# Side-chain edits to a nanobody directed at a phage gp6-like head-tail connector protein

Target, the phage gp6-like head-tail connector protein: MTVTVDDLLDQLSEDDDRKPQLQIYFDTAKAYVKNAVSSDTVDAPFFSVENVSSIYDVAVLSYSMDLWINRSTTMPPTTAVDHMVGQLRGLYSSWKEAQDGQNLQTE

Starting binder, a nanobody (VHH): EVQLVESGGGLVQPGRSLTLSCAASGSTSITNGGGWYRQAPGKQRELVAAIIFGNINYADSVKGRFTISRDNAKNSIYLQMNSLRPEDTALYYCARLRILSSTPAYWGQGTQVTVSS

A model of the two together, with the target as the first chain:
């Protein structure tokens, strides 16, 4: 992931003194989006795949903005964020299948 | 603190080439969202080229002549300007772009490009 809370500050045009509060919403969104795709730690490399990381970063940034604007850590994602999570789940399925295919080829 | 430093401007003859560089210091990445703008005397600042997560957009007036690129390791973006024309004369600024809106968040000081016989 190449996006940080500094990107969220820039997106919202907020002052640096807001960073600790924004970090809470950023971390909440990050955990939600990651776990909505896979909570298994062996799948961590998936989120670093080039085309995956861009979608993941945008989804986290979008969702963290939504959480901040509504001052909620439990608000469900908007339709736009849900569509990005759906894209990530589709990419994850293809990525996981390719991993299993590699294991079969090593027989 | 974020600083954007442009370089590579100068005086060149029409038809020649220049490469502009912009390096960002601090914690903010310009390579995930960066762009080049220009402002000619008496005109408003206009977008020249933008790159956001590898998606590239050019102003119609520079398509096919200018190329934006990035170097993630140096936290830098570049503008290769070929086939320069007198109407490309302007103060060129790099900008850090907000990822979701593609709007400028921070500006550099600018580097002058003058295309004249």
């Amino acid at each position: 992931m190449t996006v940080t809370v500094d990107d969220l500050l820039d997106q919202l045009s907020e002052d640096d003194d807001r960073k600790p509060q924004l970090q809470i919403y950023f971390d909440t969104a990050k955990a939600y989006v990651k776990n909505a795709v896979s909570s298994d730690t062996v799948d961590a490399p998936f989120f670093s795949v080039e085309n995956v990381s861009s979608i993941y970063d945008v989804a986290v940034l979008s969702y963290s903005m939504d959480l901040w604007i509504n001052r909620s850590t439990t608000m469900p994602p908007t339709t736009a964020v849900d569509h990005m999570v759906g894209q990530l789940r589709g990419l994850y399925s293809s990525w996981k299948e390719a991993q299993d295919g590699q294991n079969l080829q090593t027989e | 603190e974020v600083q954007l430093v442009e370089s590579g401007g100068g005086l060149v003859q029409p038809g020649r080439s220049l490469t502009l560089s912009c390096a960002a210091s601090g914690s903010t990445s310009i390579t995930n969202g960066g762009g080049w703008y220009r402002q000619a005397p008496g005109k408003q600042r206009e977008l020249v080229a933008a790159i956001i997560f590898g998606n590239i957009n050019y102003a119609d007036s520079v398509k096919g002549r200018f190329t934006i690129s990035r170097d993630n390791a140096k936290n830098s973006i570049y503008l290769q300007m070929n086939s320069l024309r007198p109407e490309d004369t302007a103060l060129y600024y790099c900008a850090r772009l907000r990822i979701l809106s593609s709007t400028p968040a921070y500006w550099g000081q600018g580097t002058q490009v003058t295309v004249s016989s």

The site on the target has two adjoining parts. One is acidic and polar and includes the helical residues Asp7, Asp10 and Gln11, with Ser13 in the following loop. The other is largely hydrophobic, formed by Val3 and a helical face bearing Ser54, Val58, Leu61, Ser62 and Met65. The starting binder reaches both with CDR3 and adds Phe53 from CDR2. Numbering is sequential along each chain and follows no antibody scheme.

All structures and binding effects described here come from computation, not experiment. Each design is made from, and compared with, the template, meaning the best sequence up to that point.

## 1. R98Y

With R98Y in CDR3, predicted binding is far weaker. The template's Arg98 rests against target Asp10 and Gln11 and hydrogen-bonds to Ser13 and the Asp10 backbone. The variant cannot be placed reliably, but a rigid, neutral ring probably cannot reproduce the reach and hydrogen bonding of arginine. Arg98 stays.

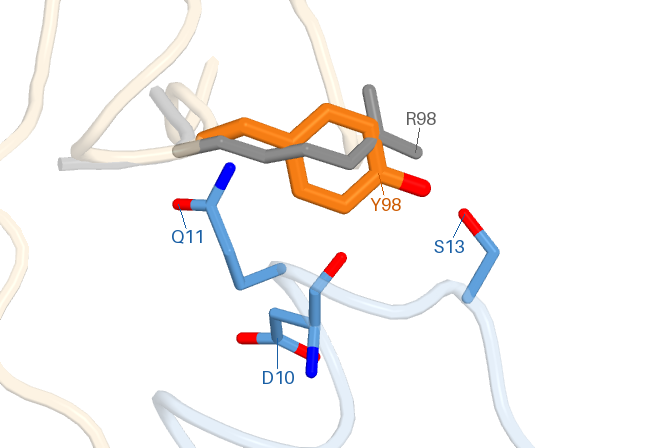
R98Y laid onto the template's pose, with the old side chain in gray, the new one in orange and target Asp10, Gln11 and Ser13 in blue. In every panel, a dashed line is a polar contact in that particular model; the discussion ignores those that don't recur across predictions.

## 2. R96L

R96L, also in CDR3, comes out far behind in the prediction. Binder Arg96 forms salt bridges with target Asp7 and Asp10, which lie about a helical turn apart. Leucine offers these carboxylates neither charge nor side-chain hydrogen bonds, which may be why no dependable complex emerges. The edit is dropped.

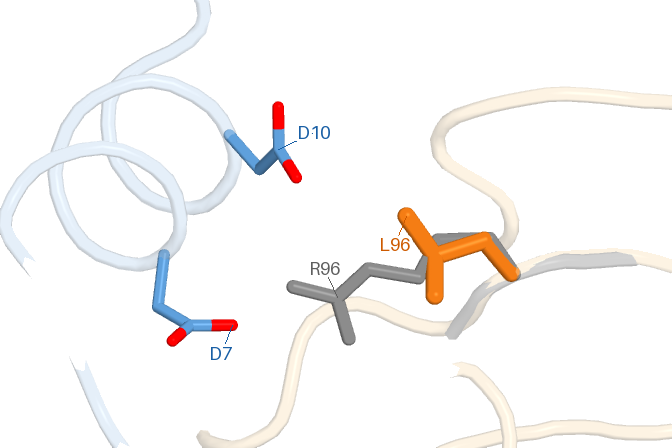
R96L superimposed on the template's pose, beside target Asp7 and Asp10.

## 3. S101D

The modelled interface improves with the CDR3 edit S101D. Binder Ser101 hydrogen-bonds to target Gln11, whereas Asp101 only grazes it. Elsewhere, binder Thr28 gains a hydrogen bond to target Asp10, and binder Arg98 stops packing against that residue. The contacts at position 101 do not explain the gain, although a small shift of the loops may contribute. This design becomes the template.

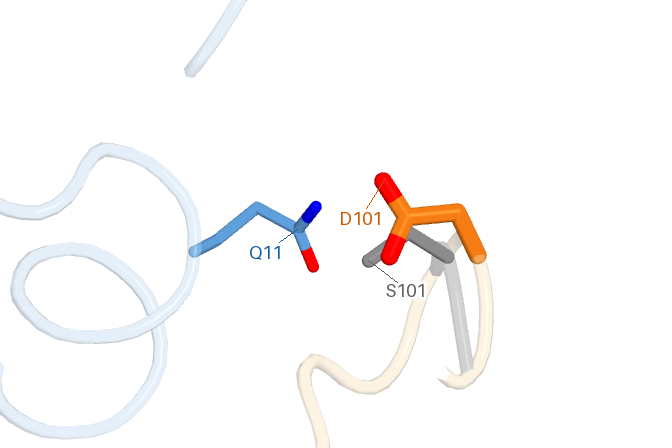
S101D beside target Gln11.

## 4. R96S

The R96S design is expected to be a weaker binder. Ser96 hydrogen-bonds to target Asp10, but the salt bridges to Asp7 and Asp10 are gone. New hydrogen bonds join the binder's Glu1 backbone and Ser27 to target Asp16, and its Ser29 backbone to Asp10, while its Leu100 loses contact with target Ser62 and Met65. Retaining a polar contact may explain why serine costs less than leucine, yet neutral hydrogen bonds seem a poor substitute for the charge. Arg96 is kept.

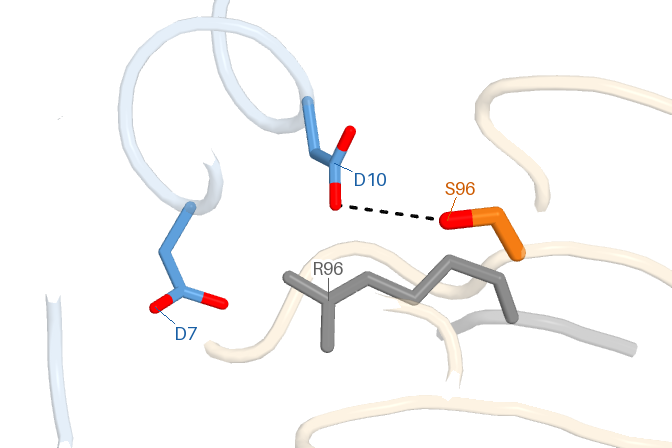
R96S with target Asp7 and Asp10.

## 5. L100M

L100M in CDR3 makes the modelled interface deteriorate. Binder Leu100 lies against target Gln11, Leu61, Ser62 and Met65, and its backbone hydrogen-bonds to Gln11. Methionine preserves the Gln11 and Leu61 contacts but trades Ser62 and Met65 for Val58. Branched leucine probably fits this patch better than a flexible, unbranched chain, and it remains in the template.

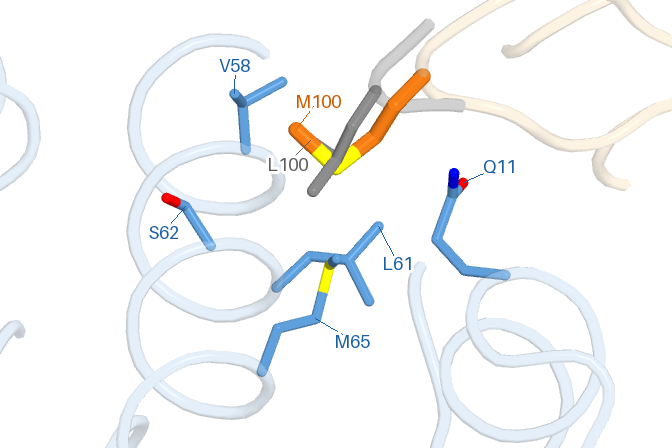
L100M among target Gln11, Val58, Leu61, Ser62 and Met65.

## 6. F53E

Predicted binding is much weaker after F53E in CDR2. In the current template, Phe53 covers target Val3, Ser54, Asp57 and Val58, whereas the variant has no trustworthy placement. Glutamate would bring a carboxylate against the valines and near Asp57, so poor solvation and charge repulsion are both plausible causes. The edit is not retained.

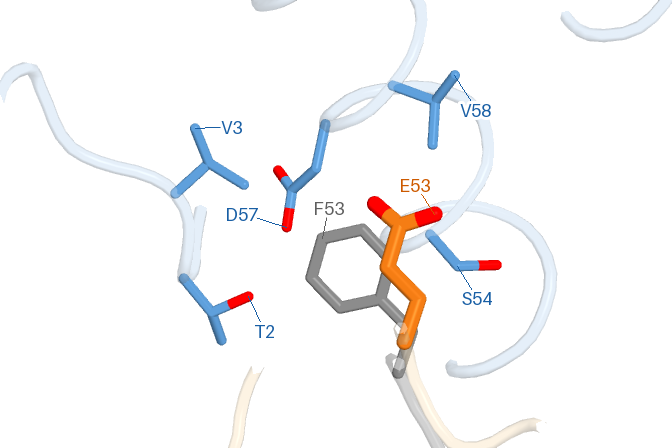
F53E overlaid on the template's pose, with target Thr2, Val3, Ser54, Asp57 and Val58.

## 7. S29D/I99T

The pair S29D/I99T, in CDR1 and CDR3 respectively, falls far behind in the prediction. Binder Ser29 only brushes target Asp7, while Ile99 packs against target Asp7 and Leu61 and bonds through its backbone to Gln11. The variant's binding mode is unresolved. Asp29 might repel Asp7, and the smaller, polar Thr99 might cover Leu61 poorly, but the two effects cannot be separated. Neither edit is carried forward.

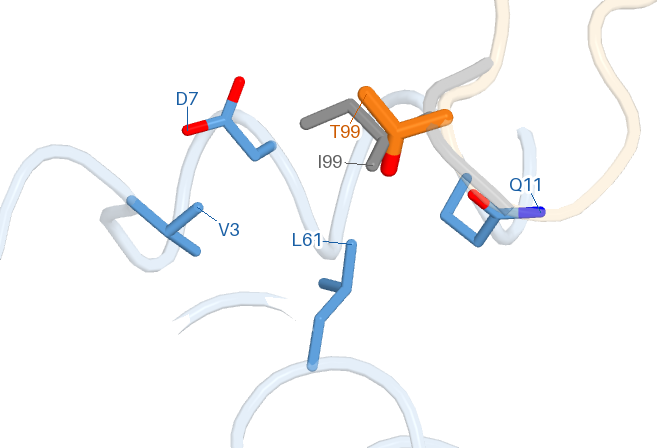
I99T laid onto the template's pose, with target Val3, Asp7, Gln11 and Leu61.

## 8. N32D

N32D in CDR1 yields what is expected to be a far weaker binder. The template's Asn32 hydrogen-bonds to target Asp7 and the backbone of Thr2, and no reliable arrangement is found for the variant. Aspartate has nearly the same shape, but it lacks the amide's hydrogen-bond donor and would face a like charge on Asp7. Chemistry is therefore a likelier cause than size. Asn32 stays.

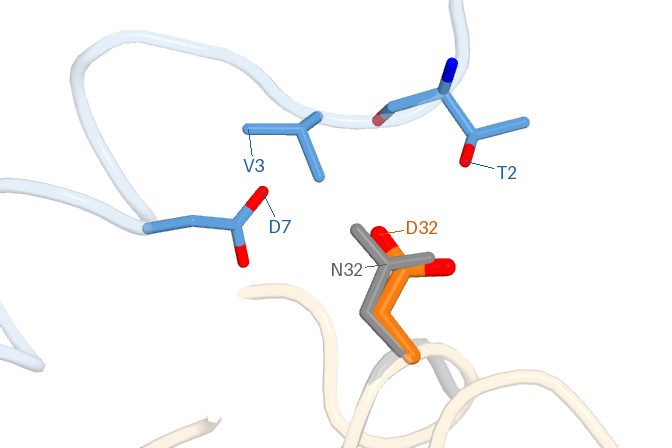
N32D superimposed on the template's pose, near target Thr2, Val3 and Asp7.

## 9. R98Y

Made this time on the template carrying Asp101, R98Y again comes out far behind in the prediction. Here Arg98 packs against target Gln11 and still bonds to Ser13 and the Asp10 backbone, while the tyrosine's contacts remain uncertain. The repeat suggests that arginine is preferred whether binder position 101 holds serine or aspartate. The template is unchanged.

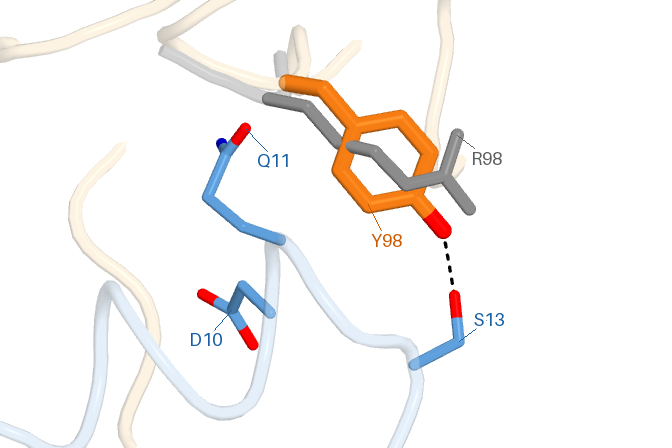
R98Y with target Asp10, Gln11 and Ser13.

## 10. L100N

The modelled interface deteriorates sharply with L100N, and the edit is discarded. Leucine's packing against target Gln11, Leu61, Ser62 and Met65 gives way to an ill-defined complex. Asparagine is similar in size and could in principle keep the backbone bond to Gln11, so the loss points to a need for nonpolar surface against Leu61 and Met65.

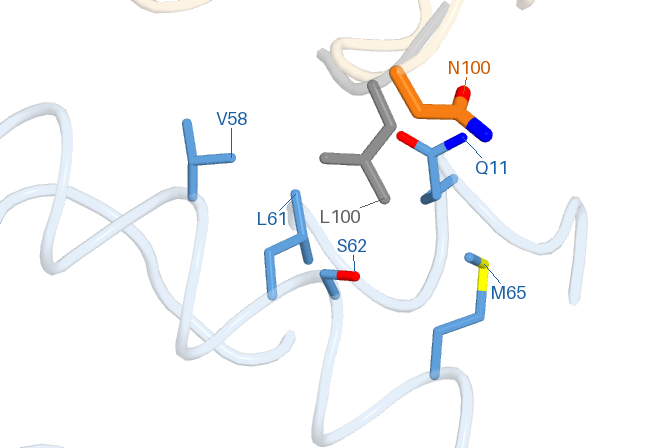
L100N overlaid on the template's pose, among target Gln11, Val58, Leu61, Ser62 and Met65.

## 11. D101A/Y106P

For the CDR3 pair D101A/Y106P, predicted binding is far weaker. The template's Asp101 has only marginal contact with target Gln11, and its Tyr106 leans on target Asp10. The variant cannot be positioned with confidence. Proline removes the aromatic ring and restricts the backbone, which could distort the base of CDR3, but losing Asp101 may also matter. Both edits are dropped.

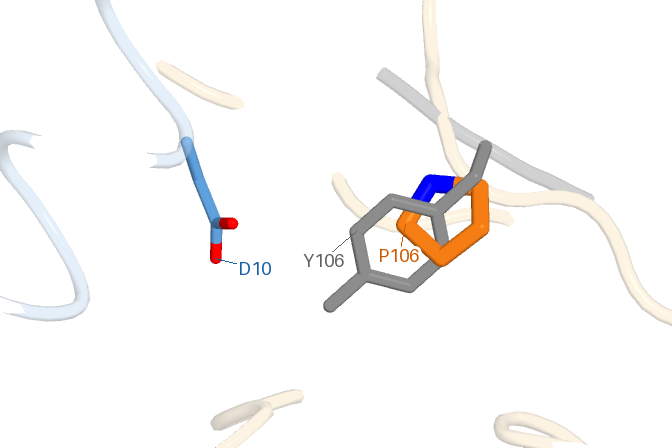
Y106P laid onto the template's pose, beside target Asp10.

## 12. R98Y/L100I

R98Y/L100I is expected to give a much weaker binder, and the template stands. The edits replace the binder side chains that meet target Asp10, Gln11 and Ser13 on one side and Leu61, Ser62 and Met65 on the other, and no credible complex results. Because R98Y alone already causes a large loss, this design says little about isoleucine at position 100.

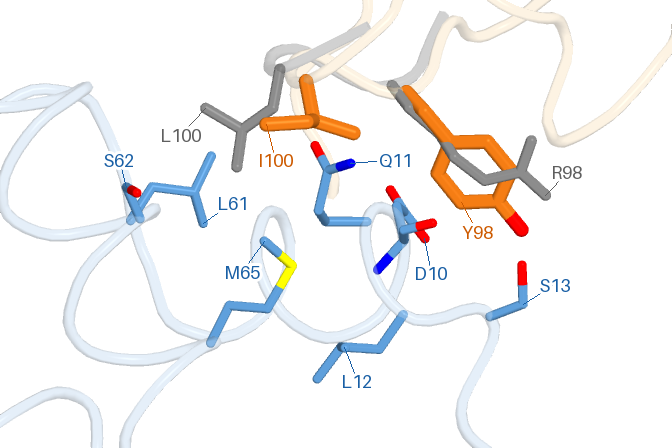
R98Y/L100I superimposed on the template's pose, with target Asp10, Gln11, Leu12, Ser13, Leu61, Ser62 and Met65.

## 13. S27R

S27R in CDR1 comes out ahead in the prediction. Binder Ser27 simply hydrogen-bonds to target Asp6. Arg27 bonds to the Asp6 backbone, lies along Asp6 and Leu9, and forms salt bridges with Asp10 and Asp16. Its length and positive charge appear well matched to this acidic surface, with the aliphatic stem supplying packing and the guanidinium group pairing with carboxylates. The template now carries S27R/S101D.

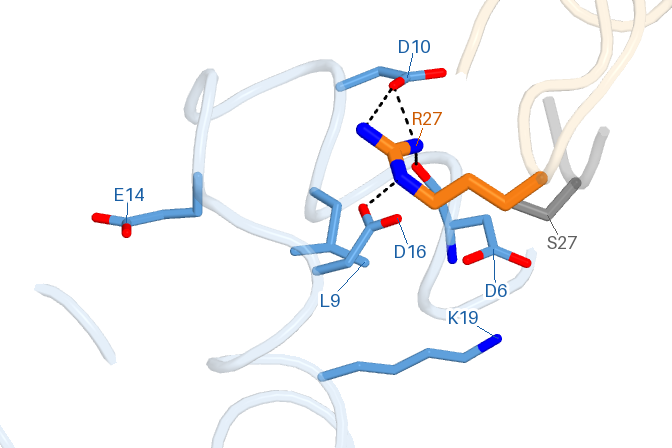
S27R with target Asp6, Leu9, Asp10, Glu14, Asp16 and Lys19.

## 14. F53L/A105R

Predicted binding is stronger with F53L/A105R. In CDR2, Phe53 packs against target Val3, Asp57 and Val58, whereas Leu53 only skims these residues, Thr2 and Ser54. In CDR3, Ala105 scarcely reaches target Asp10, but Arg105 forms a salt bridge with it, packs against it and Ser13, and hydrogen-bonds to the Glu14 backbone. Binder Tyr106 loses its packing against Asp10. The contacts suggest a useful role for the arginine, although neither edit is made alone and the gain belongs to the pair. Both enter the template.

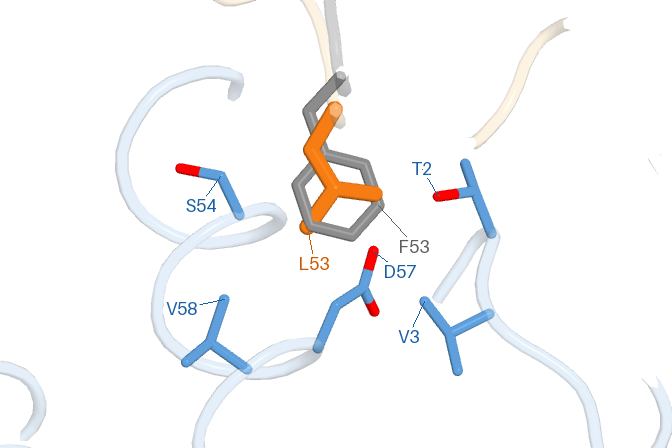
F53L with target Thr2, Val3, Ser54, Asp57 and Val58.

## 15. L100F

L100F leaves the design behind the template in the prediction. Phe100 keeps the backbone bond to target Gln11 and all of leucine's packing partners, and it also reaches Val58. The contacts alone thus do not account for the loss, though the bulkier ring may fit less comfortably. Leu100 is retained.

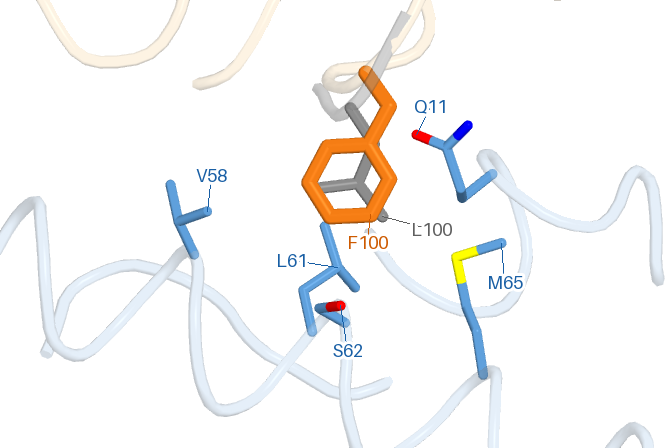
L100F among target Gln11, Val58, Leu61, Ser62 and Met65.

## 16. R105N

With R105N, the modelled interface deteriorates greatly. The template's Arg105 engages target Asp10, Ser13 and the Glu14 backbone, while the variant has no well-supported orientation. Asparagine cannot form the salt bridge and is probably too short to span these residues. This single edit indicates that the current template relies on Arg105, which stays.

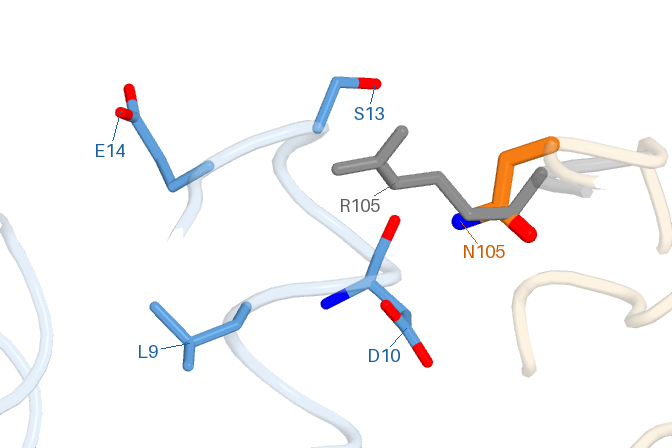
R105N overlaid on the template's pose, near target Leu9, Asp10, Ser13 and Glu14.

## 17. R96Y/R105H

The R96Y/R105H design is expected to be a far weaker binder. Tyr96 hydrogen-bonds to target Asp7 and Gln11 and rests on Asp10, and His105 still packs against Asp10 and Ser13. Binder Tyr106 also regains packing and a hydrogen bond with Asp10. However, the arginines' salt bridges to Asp7 and Asp10 disappear, along with the bond to the Glu14 backbone. Largely neutral rings seem unable to replace that charge pairing, though each edit's share is unknown. Neither is kept.

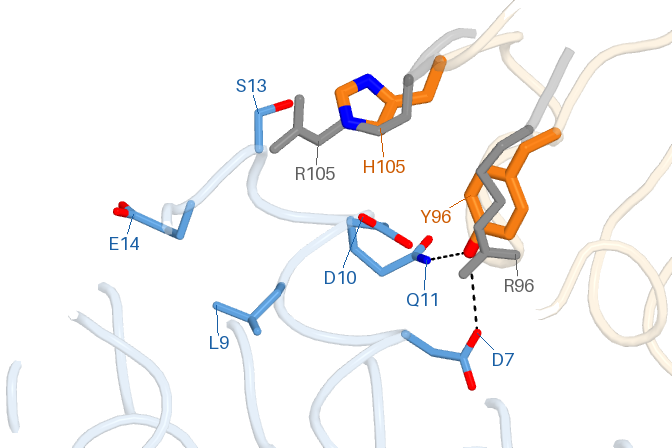
R96Y/R105H with target Asp7, Leu9, Asp10, Gln11, Ser13 and Glu14.

## Final design and target preferences

The best sequence overall is design 14, which carries S27R/F53L/S101D/A105R. It comes out far ahead of the starting binder in the prediction, and its interface is modelled with confidence.

Final binder: EVQLVESGGGLVQPGRSLTLSCAASGRTSITNGGGWYRQAPGKQRELVAAIILGNINYADSVKGRFTISRDNAKNSIYLQMNSLRPEDTALYYCARLRILDSTPRYWGQGTQVTVSS

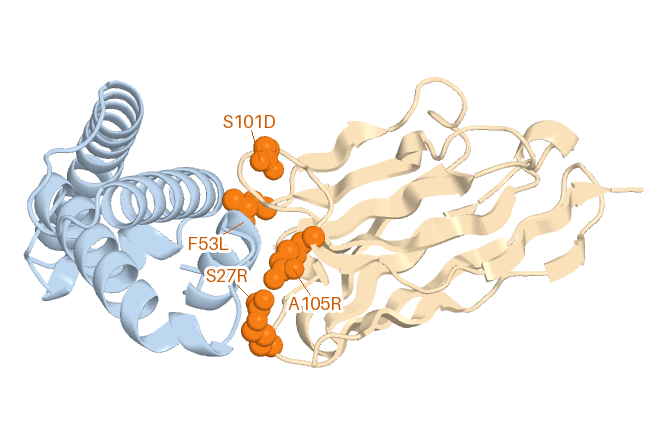
The whole final complex, with the target in pale blue, the binder in pale orange and the side chains that differ from the start as orange spheres.

The predictions favor long, positively charged side chains around target Asp10. Binder arginines at positions 27, 96 and 105 all pair with it, with Arg27 also reaching target Asp16 and Arg96 reaching Asp7, while Arg98 bonds to the Asp10 backbone and Ser13. Neutral polar residues in CDR1 complete this network, Thr28 bonding to Asp10 and Asn32 to Asp7 and the Thr2 backbone.

On the hydrophobic side, the predictions favor leucine at binder position 100 over methionine, phenylalanine and especially asparagine, with Ile99 alongside it against target Leu61. Binder position 53 accommodates phenylalanine or, at least together with Arg105, leucine.

They disfavor replacing the interface arginines with neutral residues, even when new hydrogen bonds appear, and placing carboxylates at binder positions 32 or 53, close to the target's own. S29D/I99T and D101A/Y106P are disfavored as pairs. Negative charge is not penalized everywhere, since binder Asp101, which hardly meets the target, is preferred to serine.